Designing a minibinder against Carnobacterium serine hydroxymethyltransferase

The target is a serine hydroxymethyltransferase from Carnobacterium, possibly just one domain of it. The site combines helical surfaces, where aromatic and aliphatic side chains lie beside charged ones, with loops that offer backbone groups for hydrogen bonding.

Target sequence: MIIRERENDFVMIEQKNHAQFAGDVIAQWKTTLFQGEELRKSVDYAIRMHDYGWEYLDKSPFWNDKKQVPYSLFDFPKAPKIIFYTYGIDEVEKIDAYAALLCSRHYIQFFLKDSSKESQLFLKQEEERKNRIIAALDHFDKRIFDFHYALLALGDTLSVYACVNEPGATKETIHPFFKKGLSLSEKLGLNETNMQPSWIDEETIALDIFPFEGSINSRMIQKVVSKATIMEKGLLDSYNEAEYEEVQISVKSSM

The binder has 64 residues and meets the site with two helices and their connecting loop.

Starting binder: MTWRQRRRALIRKIVRVFQRIYGDGRRHPTDEDREEAERLDREALEFLEELRKRRLAGKDDDDD

The predicted pose of the binder on its target:
């Protein structure tokens, strides 16, 4: 669950819905800039499904009593969290093995500097998955794979930007993680190292680097849950009573 | 019980236990609740260790 706290409520976004927005954005990547076109459907599937393992948790949100907010993905215990990641990657692999490599690469990034037993076990398991899948492919191009992973990472980060920043947010109110914009992987081949997203109105994100075919029209599916209702009924009942809403989000060039 | 069924049972147990401990936001976790969460963390680790061993042995998730 991605959480945006407001004065009187929480905006709560299920990981599957954030991933669909990420997929909508990257689906518009310029064809002339897309490497490994035969794998484009697999890349699209990987982006939209990279958080599939969260589906069980996001339908049953948890309260962090210490922080007085709903649990986010950062608060969840490590070994159980790895169970959900492994499940999600396994389910993607049943449909598309290349997509599972991308999802695996995405999750191992969070554990590379983590020396815990749980993290080391996960990293070993995912190395073994990688070797098994690559051995079964007719050919594997690491340079093209790294490009596809960079697309997933960018789509994920742009979607998180849209989730944690209030539509219409200014430079003074944006989440600290985004104060210096987004780092662009050199693997994207854009000759730029940074992208500056900005909310230019309550419906539109402008990008100063725009490697897409044209303006992107998408939506974020979310729930708004009152702090007062949580205090009265508890988090789970308040979340279940809240209606899903669609927030229209356009992504366009700032130029 | 198949390995797939064992994993689904563990996932449902994790969700159920965390919902009971943390789902309301009006209930403070007890020391017993924290101990149960720690046992669940160990159970999750043991599951991951066995999953890896089964895969190295070439076992299918539909096998027991």
């Amino acid at each position: 669950m991605i959480i945006r706290e407001r004065e009187n409520d929480f905006v709560m976004i299920e990981q599957k819905n954030h991933a669909q927005f990420a997929g909508d954005v990257i689906a518009q990547w310029k064809t002339t800039l897309f490497q490994g076109e035969e794998l484009r459907k697999s890349v699209d599937y990987a982006i939209r499904m990279h958080d599939y393992g969260w589906e069980y948790l996001d339908k049953s949100p948890f309260w962090n009593d210490k922080k007085q907010v709903p649990y986010s993905l950062f608060d969840f215990p490590k070994a159980p969290k790895i169970i959900f990641y492994t499940y999600g990657i396994d389910e993607v692999e049943k449909i598309d093995a290349y997509a599972a490599l991308l999802c695996s690469r995405h999750y191992i990034q969070f554990f590379l500097k983590d020396s815990s037993k749980e993290s080391q076990l996960f990293l070993k398991q995912e190395e073994e998955r990688k070797n098994r899948i690559i051995a079964a492919l007719d050919h594997f191009d690491k340079r093209i794979f790294d490009f596809h992973y960079a697309l997933l990472a960018l789509g994920d980060t742009l979607s998180v930007y849209a989730c944690v920043n209030e539509p219409g947010a200014t430079k003074e109110t944006i989440h600290p993680f985004f104060k210096k914009g987004l780092s662009l992987s050199e693997k994207l081949g854009l000759n730029e190292t940074n992208m500056q997203p900005s909310w230019i109105d309550e419906e539109t994100i402008a990008l100063d680097i725009f490697p897409f075919e044209g303006s992107i029209n998408s939506r974020m599916i979310q729930k708004v849950v009152s702090k007062a209702t949580i205090m009265e009924k508890g988090l789970l009942d308040s979340y279940n009573e809240a209606e899903y809403e669609e927030v229209q989000i356009s992504v366009k060039s700032s130029m | 019980m198949t390995w797939r069924q064992r994993r689904r049972a563990l996932i449902r147990k994790i969700v159920r236990v965390f919902q009971r401990i943390y789902g309301d936001g009006r209930r403070h976790p007890t020391d017993e609740d924290r101990e149960e969460a720690e046992r669940l963390d160990r159970e999750a680790l043991e599951f991951l260790e066995e999953l890896r061993k089964r895969r190295l042995a070439g076992k299918d998730d539909d096998d027991d």

All structures and binding effects here are model predictions, so experiments might show something different. Each variant is made from, and compared with, the best design so far, called the parent.

1. R55K edits binder helix 2, where Arg55 forms a salt bridge with target Asp90 and sits near target Arg129. Carrying R55K, the binder is predicted to bind like the parent, which stays. Lysine keeps the bridge and touches target Gln125, but lies near the target's Arg129 and Arg132. The balance of attraction and repulsion probably changes little.

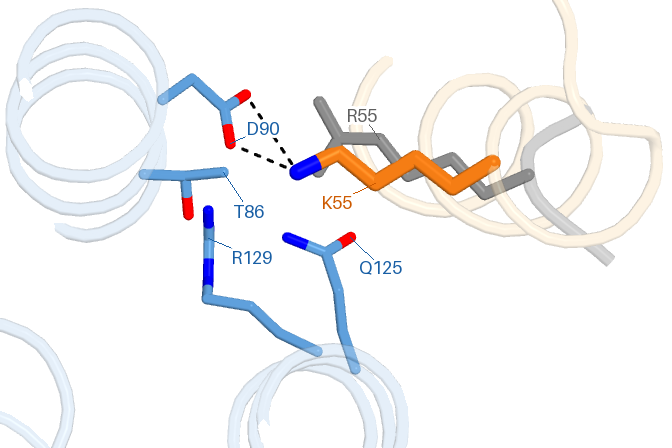
R55K near target Asp90, Gln125 and Arg129, with the old side chain gray, the new one orange and target residues blue. Dashes in these pictures mark polar contacts in a single prediction; only those that persist from model to model count as bonds in the text.

2. R7V+R26H changes two binder arginines. Arg7, in helix 1, rests on target Tyr87 and pairs with Asp90, while Arg26, in the loop, hydrogen-bonds to the backbone of target Glu232 and Lys233. Predicted binding under these edits is impaired, so both are dropped. Valine keeps only the Tyr87 contact, and histidine touches target Met231 instead. Lost polar contacts at either position could be responsible.

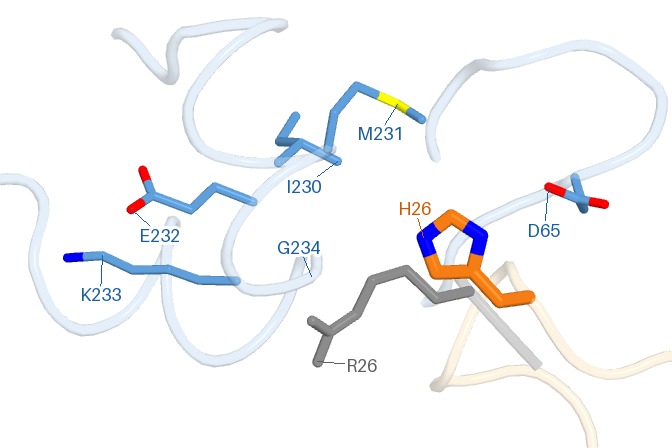
R26H beside target Met231, Glu232, Lys233 and Gly234.

3. R7T alone replaces the arginine that contacts target Tyr87 and Asp90. Honestly, this mutant looks like a wash in the model, and the parent stays. Threonine still touches Tyr87 but loses the salt bridge, while binder Arg8 gains one with target Glu91. The original bridge seems dispensable, perhaps because this neighbor compensates.

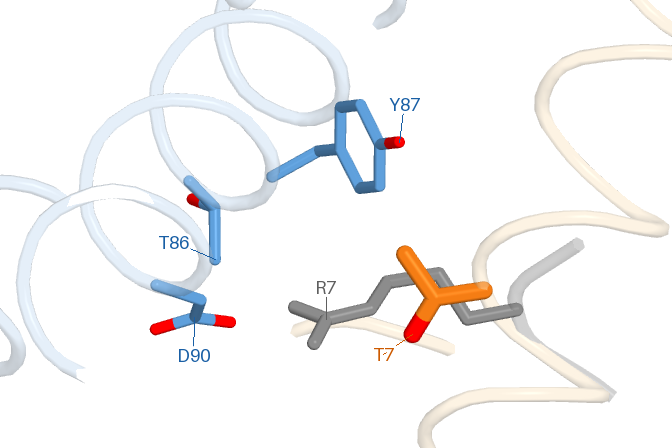
R7T with target Thr86, Tyr87 and Asp90.

4. Q19F+D24H edits helix 1 and the loop. Binder Gln19 hydrogen-bonds to the backbone of target Ser60 and Pro61, and binder Asp24 shares a backbone hydrogen bond with target Leu235. Here the pair lowers predicted binding and is discarded. Phenylalanine retains glutamine's packing against target Phe62 and Leu236, but all those hydrogen bonds vanish, as does the one between binder Tyr22 and target Trp63. Losing this network is the likely cost.

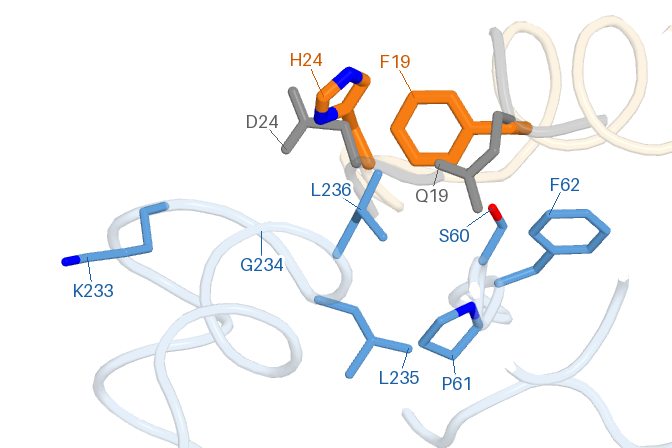
Q19F+D24H among target Ser60, Pro61, Phe62, Leu235 and Leu236.

5. R26W+P29Y puts aromatics in the binder loop, where Arg26 bonds to the backbone of target Glu232 and Lys233, and binder Pro29 grazes target Asp65. Per the model, this probably impairs recognition of the target, so the parent stays. Neither ring finds a lasting partner, and binder Asp24 loses its bond to target Leu235. The added bulk apparently offers nothing to replace the hydrogen bonds.

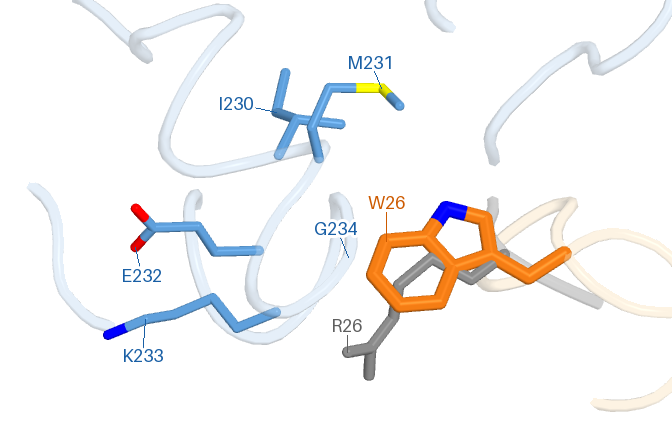
R26W alongside the target stretch from Ile230 to Gly234.

6. R7V+L56P replaces binder Arg7, which contacts target Tyr87 and Asp90, and binder Leu56, which leans on target Glu128 from helix 2. The short version of the prediction: likely worse binding, so neither edit is kept. Valine loses the salt bridge and proline makes no stable contact. Since R7T tolerates losing that bridge, helix-breaking proline is a reasonable suspect, although valine is never tested alone.

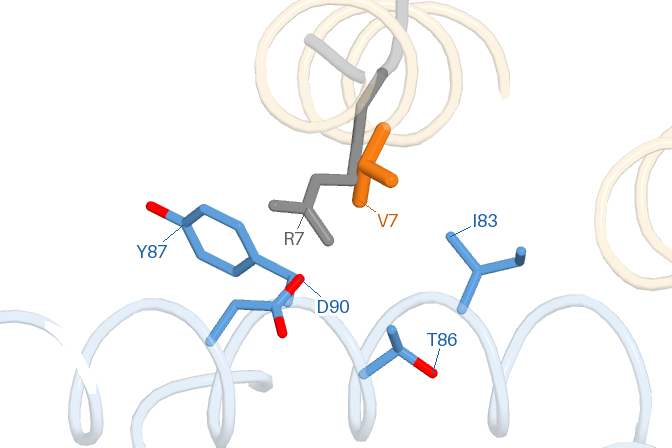
R7V near target Ile83, Tyr87 and Asp90.

7. F18E+G23W changes binder Phe18, which nestles from helix 1 against target Phe62, Phe76 and Pro77, and the binder loop's Gly23, whose backbone bonds to target Leu236. Carrying both, the binder is predicted to bind far worse than the parent, and they are dropped. Glutamate still meets both phenylalanines, but backbone bonds to target Trp63, Leu235 and Leu236 disappear. A charge in an aromatic patch and a disturbed loop could both contribute.

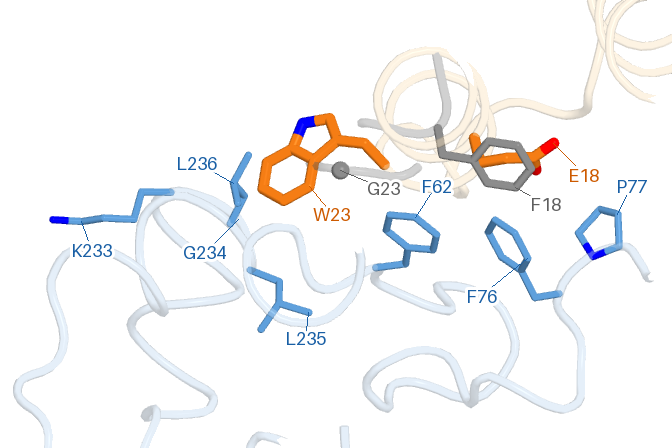
F18E+G23W with target Phe62, Phe76, Pro77, Leu235 and Leu236.

8. D24N neutralizes the binder loop residue whose backbone bonds to target Leu235. Modelled binding under D24N is preserved, and the parent stays. Asparagine keeps that bond and adds others to the target backbone from Leu235 to Asp237, while binder Arg26 loses its bond to target Lys233. The gains and the loss may cancel.

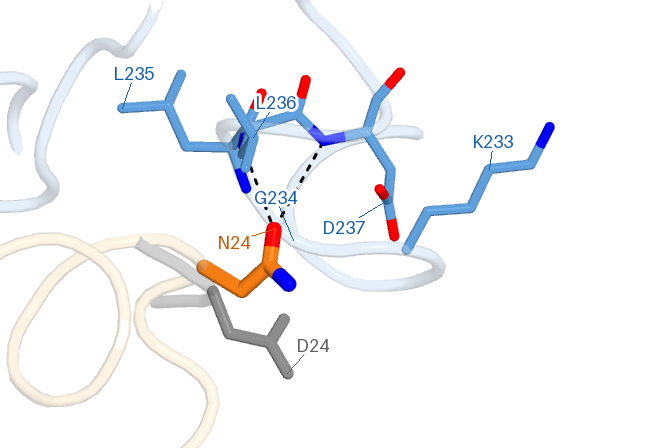
D24N beside target Gly234, Leu235, Leu236 and Asp237.

9. D41A+A44E moves a negative charge along helix 2. Binder Asp41 lies near the like-charged target Glu118, and binder Ala44 fits against target Ala79, Pro80 and Ile83. Honestly, the computed result looks like a wash, and neither edit is adopted. The repulsion at position 41 goes, but the new glutamate touches only Ile83, so charge relief may be offset by poorer packing.

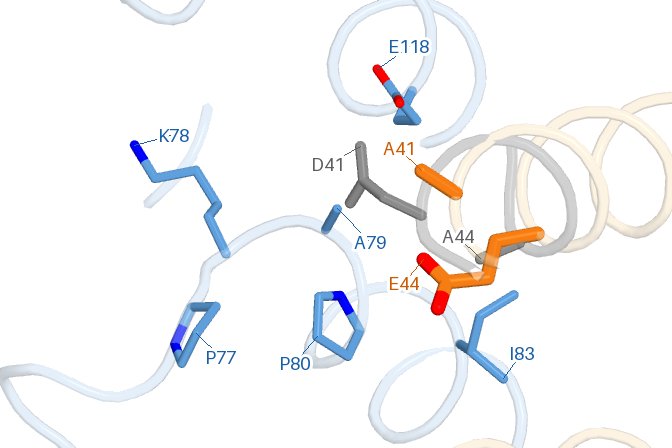
D41A+A44E near target Ala79, Pro80, Ile83 and Glu118.

10. G23W alone replaces the loop glycine that bonds to the backbone of target Leu236. Here the edit lowers predicted binding and is discarded. The position now makes its backbone bond with target Trp63 instead. Glycine allows tight approaches and unusual backbone angles, and this loop probably depends on one or both.

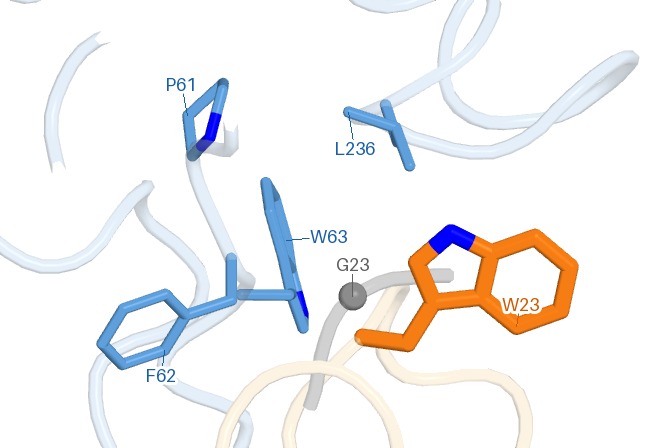
G23W among target Pro61, Phe62, Trp63 and Leu236.

11. L51F enlarges a helix 2 residue that only brushes target Thr86 and Gln125. Per the model, L51F probably enhances recognition of the target, and this variant becomes the parent. The ring itself merely grazes target Asp90. Binder Arg7, Arg26 and Arg52 gain contacts with target Ile83, Met231 and Gln125 respectively, while other packing on Ile83 is lost. The helices may settle differently, but the contacts don't clearly explain the gain.

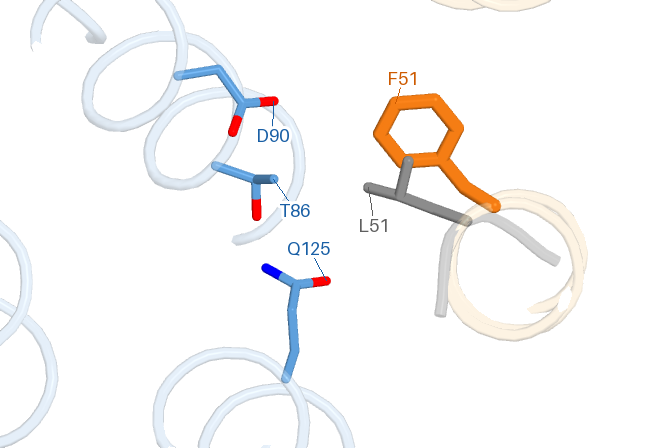
L51F with target Thr86, Asp90 and Gln125.

12. D24A+L56R changes binder Asp24, backbone-bonded to target Leu235, and binder Leu56, which touches target Glu128. The short version from the model: likely far worse binding, so both are dropped. Arginine gains a salt bridge with Glu128, but the binder loop loses hydrogen bonds to target Lys233, Leu235 and Leu236. Aspartate, like asparagine, may support the loop's shape in a way alanine cannot, though the edits aren't separated.

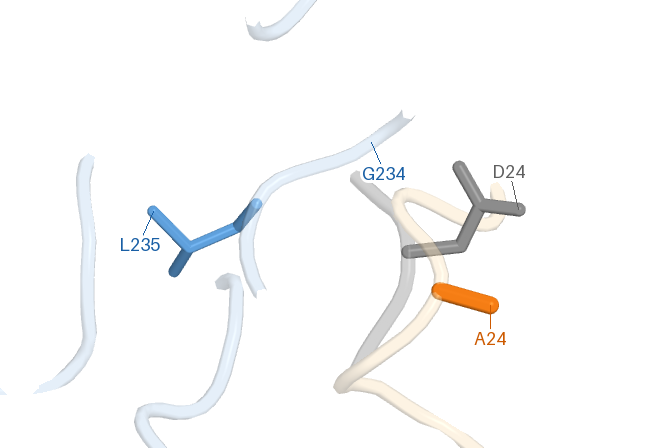
D24A next to target Gly234 and Leu235.

13. I11F+V15Y enlarges two helix 1 residues. Both touch target Tyr56 and Phe84, and binder Ile11 also reaches target Ile83 and Tyr87. Carrying these edits, the binder is expected to bind far worse than the parent, which stays. Both positions lose Tyr56, and the new tyrosine also leaves Phe84, hydrogen-bonding to target Ser60 instead. Two rings together are probably too bulky for this patch.

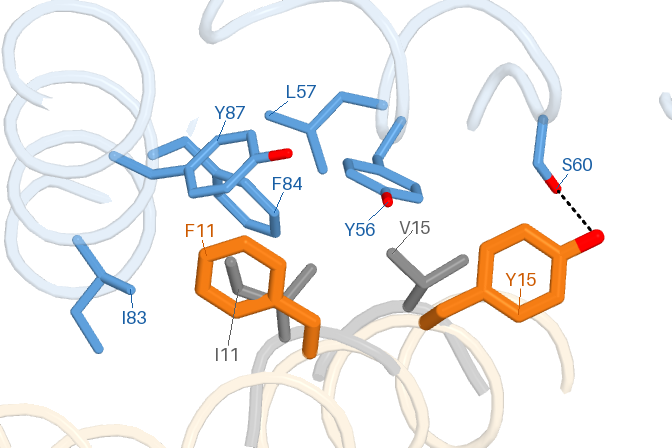
I11F+V15Y against target Tyr56, Ser60, Ile83, Phe84 and Tyr87.

14. H28P+D41S replaces the binder loop's His28, hydrogen-bonded to target Asp65, and binder Asp41, near target Glu118. Computed binding under this pair is preserved, and the parent stays. Proline gives up the hydrogen bond, while serine removes the repulsion and touches target Pro80. Either both changes matter little or they offset each other.

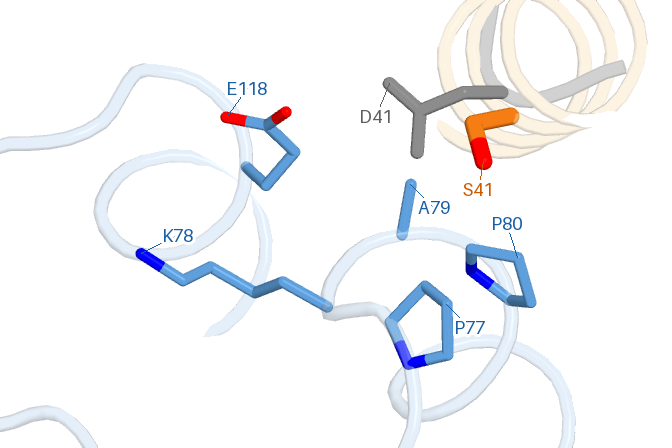
D41S near target Ala79, Pro80 and Glu118.

15. G23Y puts tyrosine at the loop glycine that bonds to target Leu236. Honestly, this mutant looks like a step backward in the prediction, and it is dropped. Tyrosine only skims the target loops, the Leu236 bond goes, and binder Gln19 and Asp24 lose their hydrogen bonds to the target too. Together with G23W, this suggests a large ring doesn't suit this turn.

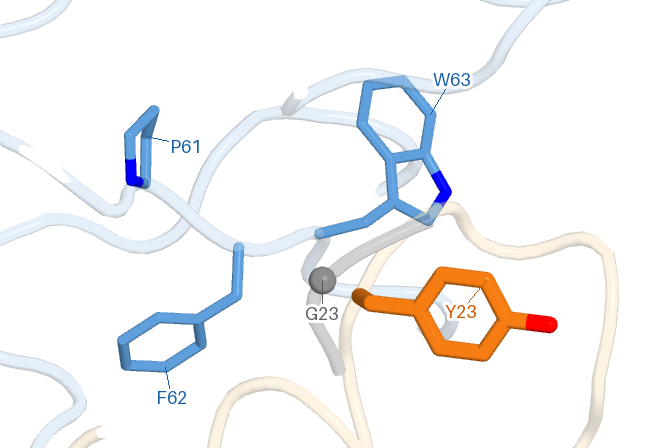
G23Y beside target Pro61, Phe62 and Trp63.

16. I11M changes the helix 1 residue seated on target Tyr56, Ile83, Phe84 and Tyr87. Here I11M raises predicted binding and joins L51F in the parent. Methionine keeps the same partners, and binder Phe47 regains target Ile83, although binder Ile14 and Val15 lose some packing. A flexible, unbranched chain plausibly fits among these rings better than isoleucine or phenylalanine.

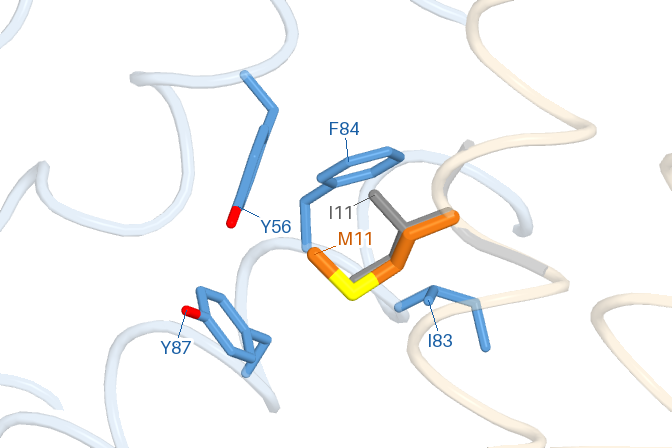
I11M among target Tyr56, Ile83, Phe84 and Tyr87.

17. F18V+A44V shrinks binder Phe18, which contacts target Phe62, Phe76 and Pro77, and enlarges binder Ala44, which contacts target Ala79 and Pro80. Per the model, the pair probably impairs recognition, so it is discarded. Binder Val18 reaches only Phe62, and Val44 makes just glancing contact. Lost aromatic packing would fit both this result and the F18E pair, but neither isolates position 18.

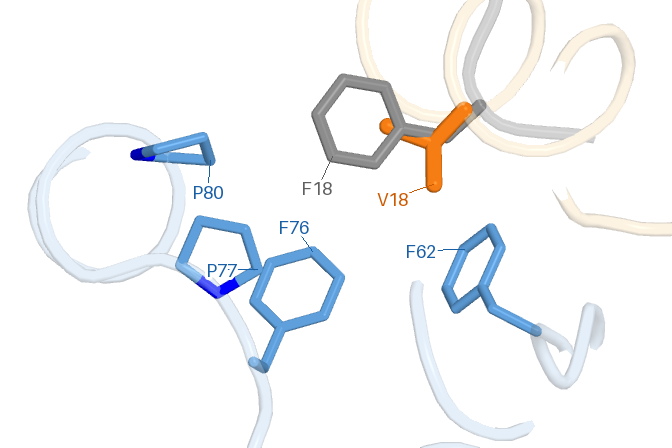
F18V with target Phe62, Phe76, Pro77 and Pro80.

18. D41V+R52H edits helix 2. In this parent, binder Asp41 grazes target Pro77, Ala79 and Pro80, while binder Arg52 lies against target Lys124 and Gln125 and pairs with Glu128. The short version of the prediction: likely better binding, and both edits are kept. Valine settles on Ala79 and Pro80, and histidine trades the salt bridge for a hydrogen bond to Gln125. Nonpolar packing and a compact polar partner may both help, but their shares are unknown.

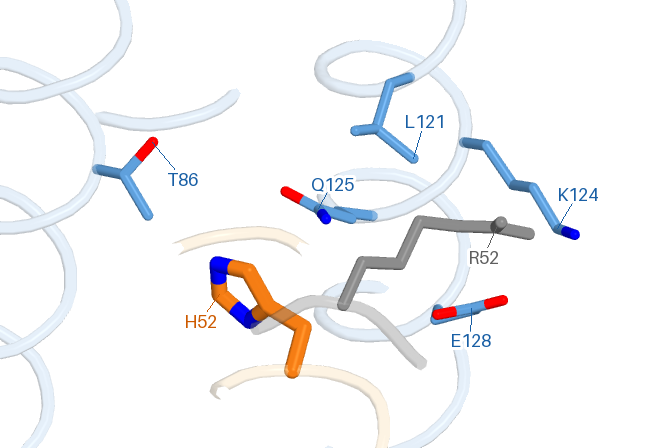
R52H near target Lys124, Gln125 and Glu128.

The best design overall is I11M+D41V+L51F+R52H. It is predicted to bind far better than the starting binder, with a confidently modelled interface.

Final binder: MTWRQRRRALMRKIVRVFQRIYGDGRRHPTDEDREEAERLVREALEFLEEFHKRRLAGKDDDDD

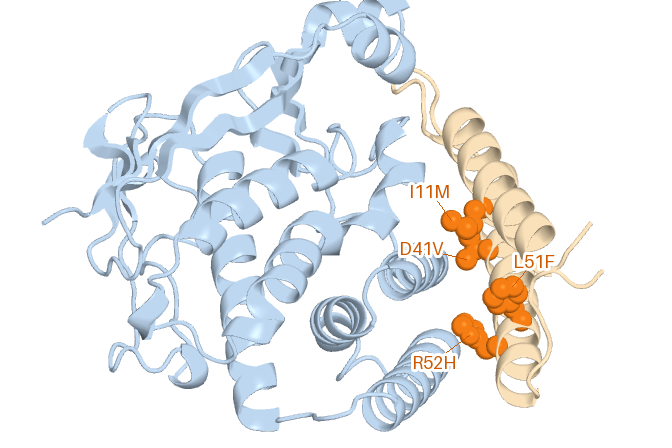
The whole final complex, with the target pale blue, the binder pale orange and side chains that differ from the start as orange spheres.

So what does this target want? On binder helix 1, the predictions favor a well-fitted hydrophobic face: flexible Met11 and compact Val15 against target Tyr56 and Phe84, and an aromatic binder Phe18 against target Phe62 and Phe76. In the binder loop, they favor preserving hydrogen bonds to the target backbone, with glycine at 23, aspartate or asparagine at 24, and probably arginine at 26. On helix 2, they favor phenylalanine at 51, plus the combination of valine at 41 facing target Ala79 and Pro80 and histidine at 52 facing target Gln125.

The predictions disfavor large rings at binder position 23. With less certainty, because the edits come in pairs, they also argue against rings at both 11 and 15, a small or charged residue at 18, phenylalanine at 19 and proline at 56. Individual salt bridges look negotiable, so avoid pursuing one at the expense of hydrophobic fit or the loop's backbone bonds.